# Antibody Fv design against 3-oxoacyl-[acyl-carrier protein] reductase

The target is a 3-oxoacyl-[acyl-carrier protein] reductase from leotiomyceta, and the sequence here may be only one domain of it. The site spans two helices, a strand and nearby loops.

Target: MASLEGKVIAVTGAASGIGRAVARECASRNARLALADVQRKQLEEFAKELESEGTEVTATVVDVSDSDSVDRWIGATIDHYGRLDGAANIAGIEGDEKVFLITTRSL

Starting Fv: VH: EVQLVESGGGLVQPGKSLKLSCEASGFTFSDDNMHWVRQAPGRGLESVAYINFDGSIKKYADAVKGRFTVSRDNAKNLLFLQMNILKSEDTAMYYCARLKRNKDYWGQGTMVTVSS VL: DIQMTQSPSSLPASLGDRVTINCQASQDFISPLNWYQQKPGKAPKLLIYYADRLADGVPSRFSGSGSGRDSSFTISSLESEDIGSYYCQQGFELPVTFGPGTKLEIK

Predicted complex (target, then binder):
């Protein structure tokens, strides 16, 4: 429904499940994506799939339980795209289902 | 048609300053992150500076930190590189570039020669 | 700081040869990794992006493979217009960095 053209969305847990589905939905709305997961092979395959469909996408192996790793990833994402407009924190979704929706933030 | 046109190069003595300009047309300049890339004669490509779409983020190669400053004027579609305390190793062709996924735009370059 | 290396630095080859150029990064990353061609006196031209995707208008004899730490670029059958220098480039971390280049020459 709403276009995300020109927006940059970061997605954790992106290699599978809800995170993968959220990333696809953002891509279908023309978002640019920064994907993170611990599953390198699945993450790389998914990122290449999205890229082949015309989506601008980066992929980083990140363990969300390591806050320093998450901080470096977010910083690199902002540097790479020049902005970050929203995040979907899907990793560890048990207990967080009501907050998996995309939130857009001003920089 | 997309164009990037660099200007401001020339011969300059070590220790002096020079300001390069890049005029952009044919795309929405204010949406895009921009790069300065240089190439010394007979040498490879070296990224020099980066500036994001609104100028809030700037990055520099170690060799130029503290001496070069990148800036942009989005109202005029201009990208700038202020080069201070020039050294002979700064001698290079300087390219203005927009590097984005599968579509790069490069200027033709402007030559900077730093020599006594 | 991701440093890029390339091998070989100079590559004499005959027309029709299969040519392979290798690129290594000082750190592993999934994407993006790009390959550029530069003809004497000209600006660089993007050939391969995202490790293995052909840029628009690039002949299919060019290809890329691998991922950030170890990647390669191949010309399946060398043509005379392919003479020039070739650079890999990491686009993950800023500022972007290029490999030192490979000069491709007719022997």
């Amino acid at each position: 429904m709403a276009s995300l053209e020109g927006k940059v969305i970061a997605v954790t847990g992106a290699a599978s499940g809800i995170g993968r589905a959220v990333a696809r939905e953002c891509a279908s709305r023309n978002a640019r994506l920064a994907l993170a997961d611990v599953q390198r092979k699945q993450l790389e395959e998914f990122a290449k799939e999205l890229e082949s469909e015309g989506t601008e996408v980066t992929a980083t192996v990140v363990d969300v339980s390591d806050s320093d790793s998450v901080d470096r990833w977010i910083g690199a994402t902002i540097d790479h795209y020049g902005r970050l407009d929203g995040a979907a924190n899907i990793a560890g979704i048990e207990g967080d289902e009501k907050v998996f929706l995309i939130t857009t933030r001003s920089l | 048609e997309v164009q990037l046109v660099e200007s401001g190069g020339g011969l300059v003595q070590p220790g002096k300053s020079l300001k390069l300009s890049c005029e952009a047309s044919g795309f929405t300049f204010s949406d895009d992150n921009m790069h300065w890339v240089r190439q010394a004669p007979g040498r490879g490509l070296e990224s020099v500076a980066y500036i994001n779409f609104d100028g809030s983020i700037k990055k520099y190669a170690d060799a130029v930190k503290g001496r070069f400053t990148v800036s942009r004027d989005n109202a005029k579609n201009l990208l700038f590189l202020q080069m201070n305390i020039l050294k002979s190793e700064d001698t290079a062709m300087y390219y203005c570039a927009r590097l984005k996924r599968n579509k790069d735009y490069w200027g033709q370059g402007t030559m900077v020669t730093v020599s006594s | 700081d991701i440093q890029m290396t390339q091998s070989p630095s100079s590559l004499p080859a005959s027309l029709g040869d299969r040519v392979t150029i290798n690129c290594q990064a000082s750190q592993d990353f999934i994407s993006p990794l790009n390959w550029y061609q530069q003809k004497p006196g000209k600006a660089p031209k993007l050939l391969i992006y995202y490790a293995d995707r052909l840029a628009d208008g690039v002949p299919s004899r060019f290809s890329g493979s691998g991922s950030g730490r170890d990647s390669s670029f191949t010309i399946s059958s060398l043509e005379s217009e392919d003479i020039g220098s070739y650079y890999c480039q990491q686009g993950f971390e800023l500022p972007v960095t290029f490999g030192p280049g490979t000069k491709l020459e007719i022997k």

All structures and binding outcomes here are computed, not measured. Numbering is sequential along each chain, and binder residues are marked VH or VL. Each step modifies the running best, initially the starting Fv.

## Step 1. VL F29Q

VL F29, in CDR-L1, only grazes target R40. Should this change be made, predicted recognition of the target deteriorates sharply.

The variant has no reliable pose and is dropped. So slight a contact does not explain the loss, though the ring may help shape its loop.

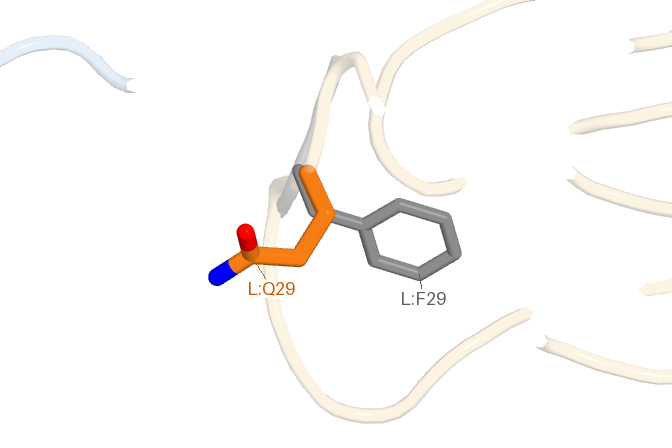
VL F29Q, with the old side chain gray and the new one orange; target residues, blue in close-ups, are too distant to appear here. Throughout, dashed lines are the polar contacts of just the one model drawn; a bond that most other predictions lack is treated as absent in the text.

## Step 2. VL D28E + Y49W + Y50N + R53Y

VL D28 forms a salt bridge with target R40, and framework VL Y49 rests against target E51. In CDR-L2, VL Y50 lies against target K48, E51 and V57, hydrogen-bonding to the V57 backbone. VL R53 pairs with target E51 and bonds to the target K48 backbone. With these changes in place, the binder is predicted to bind far worse.

No dependable pose emerges, and the set is dropped. Disrupted charge pairing and packing around target E51 is a plausible cause, but no change is isolated.

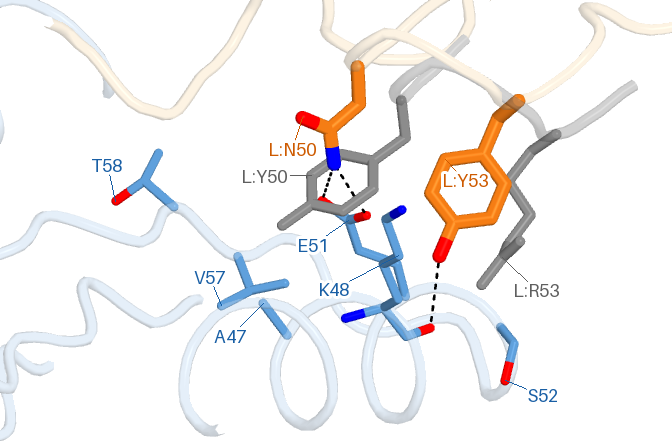
VL Y50N + R53Y beside target K48, E51, S52 and V57.

## Step 3. VH R101S + VL F29R

VH R101, in CDR-H3, engages both the charge and the backbone of target E51 and touches target G54 and E56. VL F29 grazes target R40. Swapped into the running best, the pair severely impairs predicted binding.

The variant cannot be placed with confidence and is dropped. Replacing VL F29 is already costly in step 1, so the loss cannot be pinned on VH R101S.

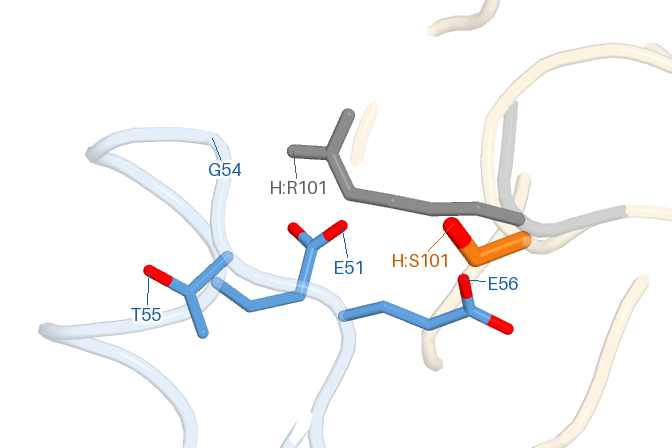
VH R101S, laid onto the earlier design's pose, near target E51, G54, T55 and E56.

## Step 4. VH R101T + VL I30W

VH R101 contacts target E51, G54 and E56, while VL I30 nestles among target R40, L43, E44 and A59. Should both changes be made, modelled recognition deteriorates greatly.

The pose is uncertain and the pair is dropped. Tryptophan may be too bulky between helix and strand, although losing the arginine could also matter.

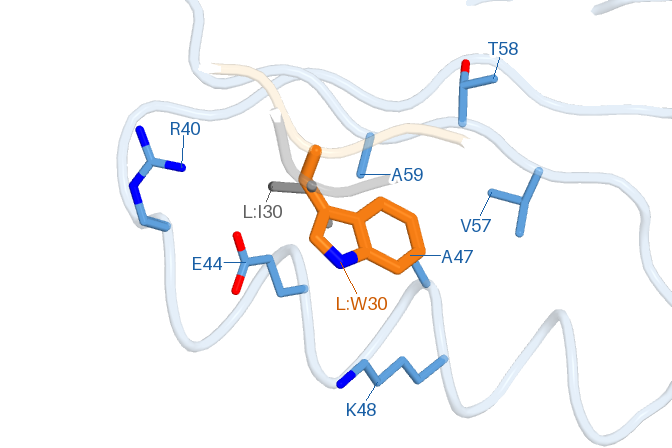
VL I30W among target R40, E44, A47 and A59.

## Step 5. VH Y50S

VH Y50, in CDR-H2, hydrogen-bonds to the backbone of target D79. With serine in place, the binder is predicted to bind better, and this becomes the running best.

The serine makes no lasting contact. However, VL D28 and F29 gain backbone hydrogen bonds to target T60 and R40, respectively, and VH N33 switches from the backbone of target Y81 to that of H80. VH F53 leaves target R83, and VH R101 loses its salt bridge to target E51. The benefit seems indirect, perhaps because a smaller side chain lets the Fv settle differently.

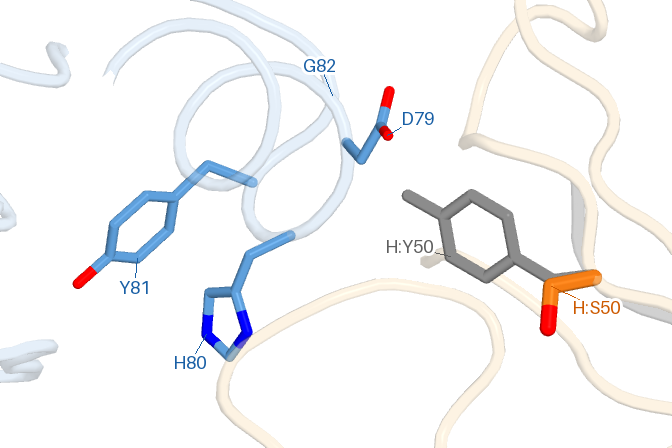
VH Y50S near target D79, H80, Y81 and G82.

## Step 6. VL L94R

VL L94, in CDR-L3, rests against target D79. Swapped into the running best, the change impairs predicted binding and is dropped.

Arginine keeps that packing and bonds to the target D79 backbone, without forming a salt bridge. VH N33 and F53 regain their starting contacts, but VH I57 leaves target I78 and VL D28 loses target T60. These losses may outweigh the gains in this background.

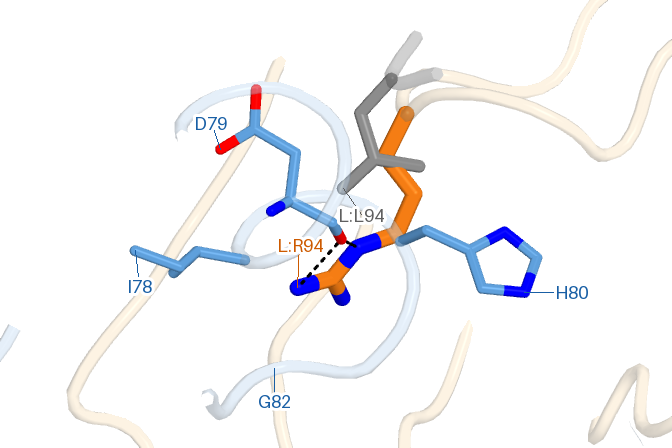
VL L94R near target I78, D79, H80 and G82.

## Step 7. VH S50Y + VL S31F + VL P32D + VL L94R

VH S50 has no lasting contact. VL S31 hydrogen-bonds to target E51 and, backbone to backbone, to target A59. VL P32 lies against target T58 and H80, and VL L94 against target D79. Should these changes be made, predicted recognition improves greatly, and all are carried forward.

Restored VH Y50 again bonds to the target D79 backbone. VL F31 covers target A47, K48 and A59, while VL D32 only brushes target T58 and H80. VL R94 lies along target D79 and H80, bonding to the H80 backbone. The hydrogen bonds gained in step 5 disappear.

A phenyl ring suits the nonpolar surface of alanines and a lysine stem, which may contribute, but credit belongs to the set. The contrast with step 6 suggests that VL R94 either depends on its surroundings or has its cost outweighed.

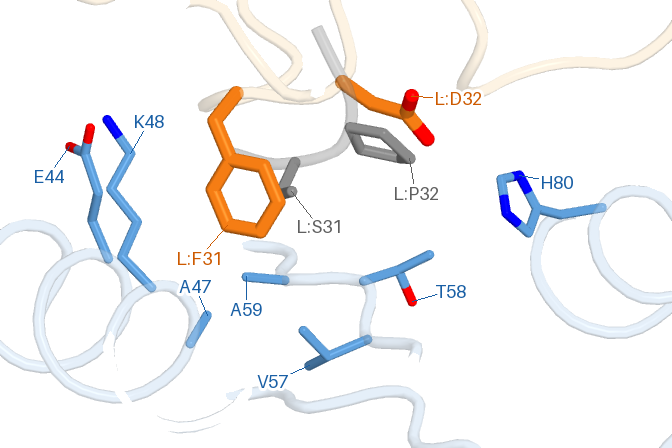
VL S31F + P32D beside target A47, K48, T58, A59 and H80.

## Step 8. VH S56M + VL F92T

VH S56 grazes target L107. VL F92 sits against target A76, and its backbone bonds to target H80. With this pair in place, the binder is expected to bind far worse.

No credible pose results, and the pair is dropped. Losing the aromatic ring may unsettle CDR-L3, though the methionine's effect is not separated.

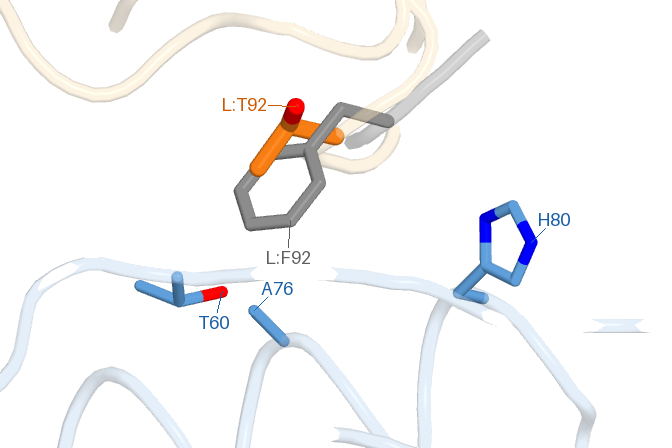
VL F92T near target T60, A76 and H80.

## Step 9. VH N102G + VL F31I + VL D32K + VL R94S

VH N102 has no stable contact. VL F31 covers target A47, K48 and A59, VL D32 brushes target T58 and H80, and VL R94 engages target D79 and H80. Swapped into the running best, the set strongly impairs computed binding and is dropped.

VH G102 also lacks stable contact. VL I31 touches target K48 and V57 but misses the alanines. VL K32 bonds to the target V57 backbone, and VL S94 bonds to the target D79 backbone while losing H80. Reduced coverage or a more flexible CDR-H3 could be responsible.

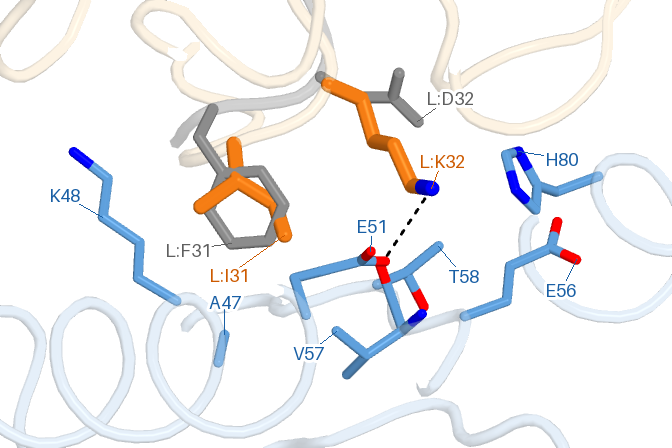
VL F31I + D32K beside target A47, K48, V57, T58 and H80.

## Step 10. VH N33Q + VL D52E

VH N33, in CDR-H1, bonds to the target Y81 backbone, and VL D52 pairs with target K48. Should both changes be made, predicted recognition stays about the same, so the running best stands.

VH Q33 bonds to the target H80 backbone instead, and VL E52 keeps the salt bridge. Preserving the amide and the charge probably makes the extra length tolerable.

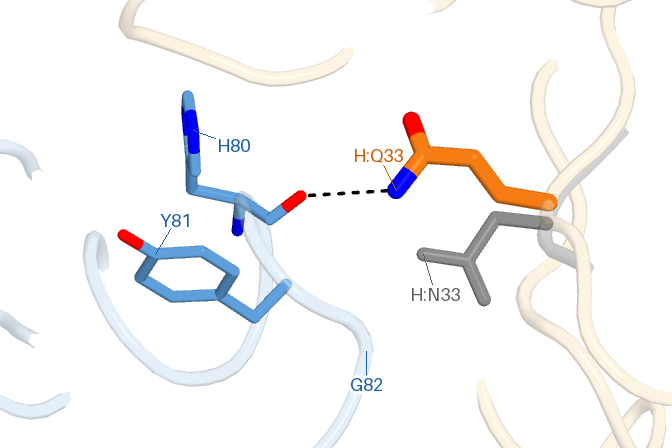
VH N33Q near target H80, Y81 and G82.

## Step 11. VH N33Y + VH Y50K + VL F31L + VL D32E

VH N33 and Y50 bond to the backbone at target Y81 and D79, respectively. VL F31 covers target A47, K48 and A59, and VL D32 brushes target T58 and H80. With these changes in place, modelled binding is far worse.

The set gives no reliable pose and is dropped. It may disturb backbone recognition and aromatic packing at once.

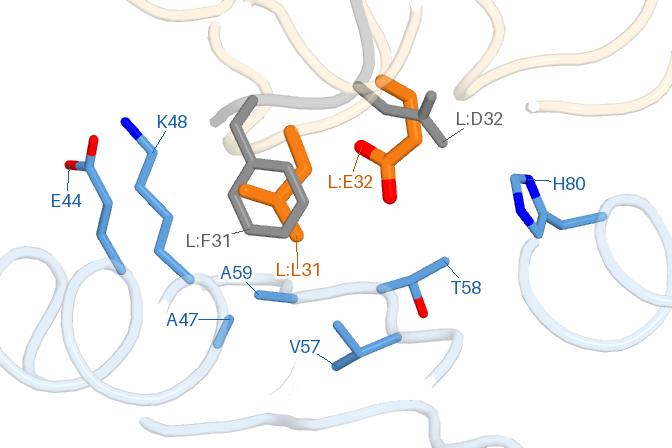
VL F31L + D32E beside target A47, K48, T58, A59 and H80.

## Step 12. VH I57M + VL R94H

VH I57, in CDR-H2, rests on target I78 and G82, while VL R94 engages target D79 and H80. Swapped into the running best, the pair greatly impairs predicted binding and is dropped.

VH M57 trades target G82 for D79, and VL H94 hydrogen-bonds to target D79 and H80. VH K59 stops packing against target D79, and VL R53 loses target S52. The contacts do not readily explain so large a loss.

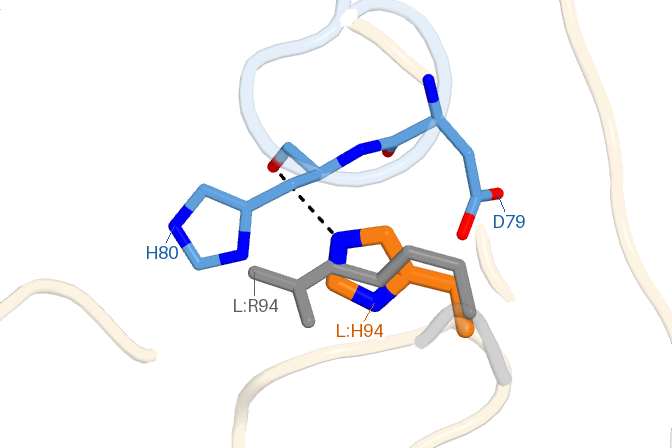
VL R94H beside target D79 and H80.

## Step 13. VH S56K + VL R53K

VH S56 grazes target L107. VL R53 pairs with target E51 and hydrogen-bonds to target S52 and the K48 backbone. Should both changes be made, predicted recognition is roughly unaltered, and the running best stands.

VH K56 makes no lasting contact, and VL K53 keeps only the salt bridge. Charge may therefore matter more here than arginine's extra hydrogen bonds.

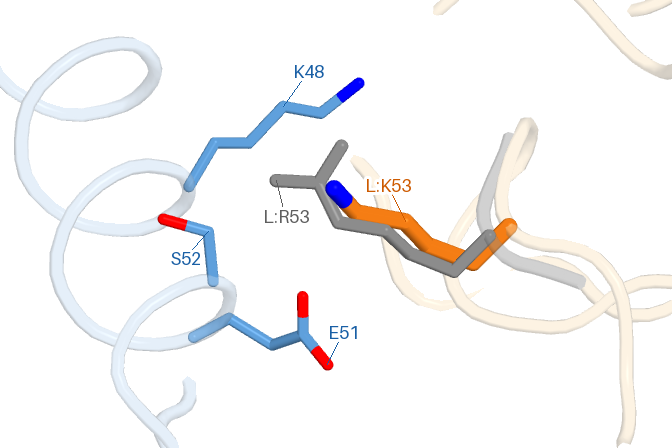
VL R53K near target K48, E51 and S52.

## Step 14. VL A51T + G91A

VL A51, in CDR-L2, has no stable contact, and the backbone of VL G91, in CDR-L3, bonds to target H80. With both changes in place, the binder is predicted to bind better, and they are carried forward.

Neither residue gains a contact. The VL Y50 backbone gains a bond to target K48, although VL R53 now sits near that like charge and VL Y49 loses its bond to target E51. The slightly larger side chains may steady the loops, but neither can be credited alone.

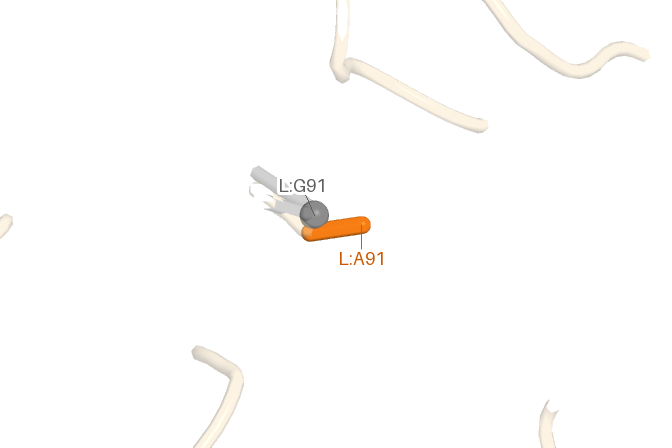
VL G91A, with no target residue near enough to be drawn.

## Step 15. VH Y50D + VH R101K + VL F31H + VL A91M

VH Y50 engages target D79, and VH R101 touches target E56. VL F31 now covers target E44, A47 and K48, and the VL A91 backbone bonds to target H80. Swapped into the running best, the set severely impairs computed binding.

The pose is unresolved and the set is dropped. Possible causes include placing an acid beside target D79 and crowding CDR-L3 with methionine.

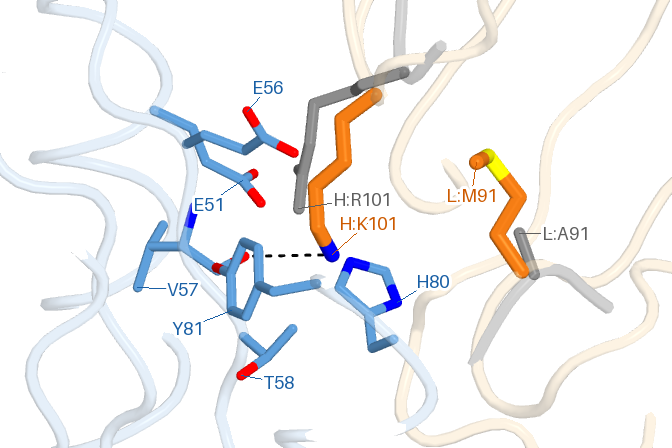
VH R101K + VL A91M near target E51, E56, T58, H80 and Y81.

## Step 16. VL D32E

VL D32 brushes target T58 and H80. Should this change be made, predicted recognition deteriorates, so aspartate stays.

Glutamate rests on target T58 and bonds to the target A59 backbone. Despite further gains at target R40 and E51, VL F31 loses target E44 and VL Y50 loses target K48. The longer side chain may reach the strand at the expense of its neighbours' fit on the helix.

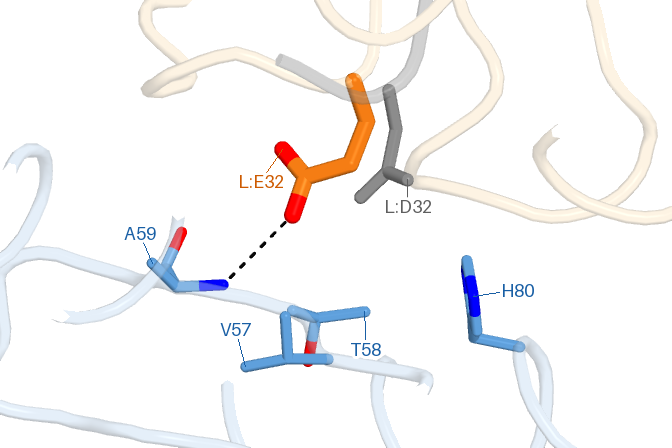
VL D32E beside target V57, T58, A59 and H80.

## Final design

The overall best comes from step 14 and is predicted to bind far better than the start, with a confidently modelled interface. It carries VL S31F + P32D + A51T + G91A + L94R, with VH back at its starting sequence.

Final Fv: VH: EVQLVESGGGLVQPGKSLKLSCEASGFTFSDDNMHWVRQAPGRGLESVAYINFDGSIKKYADAVKGRFTVSRDNAKNLLFLQMNILKSEDTAMYYCARLKRNKDYWGQGTMVTVSS VL: DIQMTQSPSSLPASLGDRVTINCQASQDFIFDLNWYQQKPGKAPKLLIYYTDRLADGVPSRFSGSGSGRDSSFTISSLESEDIGSYYCQQAFERPVTFGPGTKLEIK

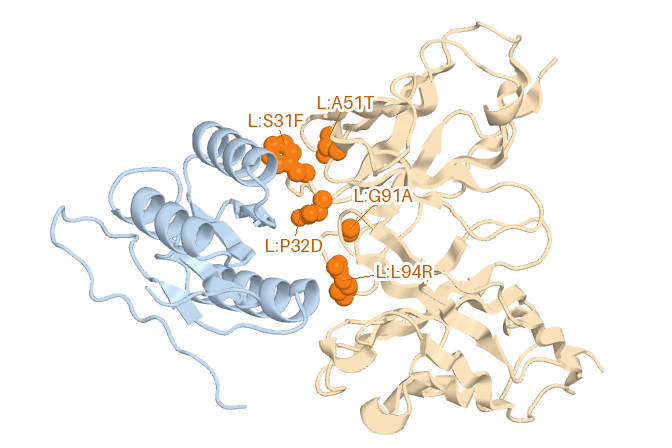
The final complex, with the target pale blue, the binder pale orange and side chains that differ from the start as orange spheres.

## What this target wants

Along the target helix from R40 to S52 and the adjacent strand, the predictions favor hydrophobic or aromatic packing from VL I30, F31 and Y50. Complementary charges flank it: acids at VL 28 and 52 for target R40 and K48, and a base at VL 53 for target E51.

Around target I78 to R83, they favor side chains that hydrogen-bond to exposed backbone, as VH N33, Y50 and N52 do, along with VL R94 in the final combination. VH F53 and I57 add packing, VH K59 pairs with target D79, and the backbones of VL A91 and F92 hold target H80.

The predictions also favor keeping phenylalanine at VL 29 and a short side chain at VL 32. More tentatively, since the evidence comes from combined changes, they disfavor added bulk at VL 30, a large residue at VL 91, and replacing VL F31, VL F92 or VH R101. An extra hydrogen bond is no guarantee of better predicted binding when neighbouring packing is lost.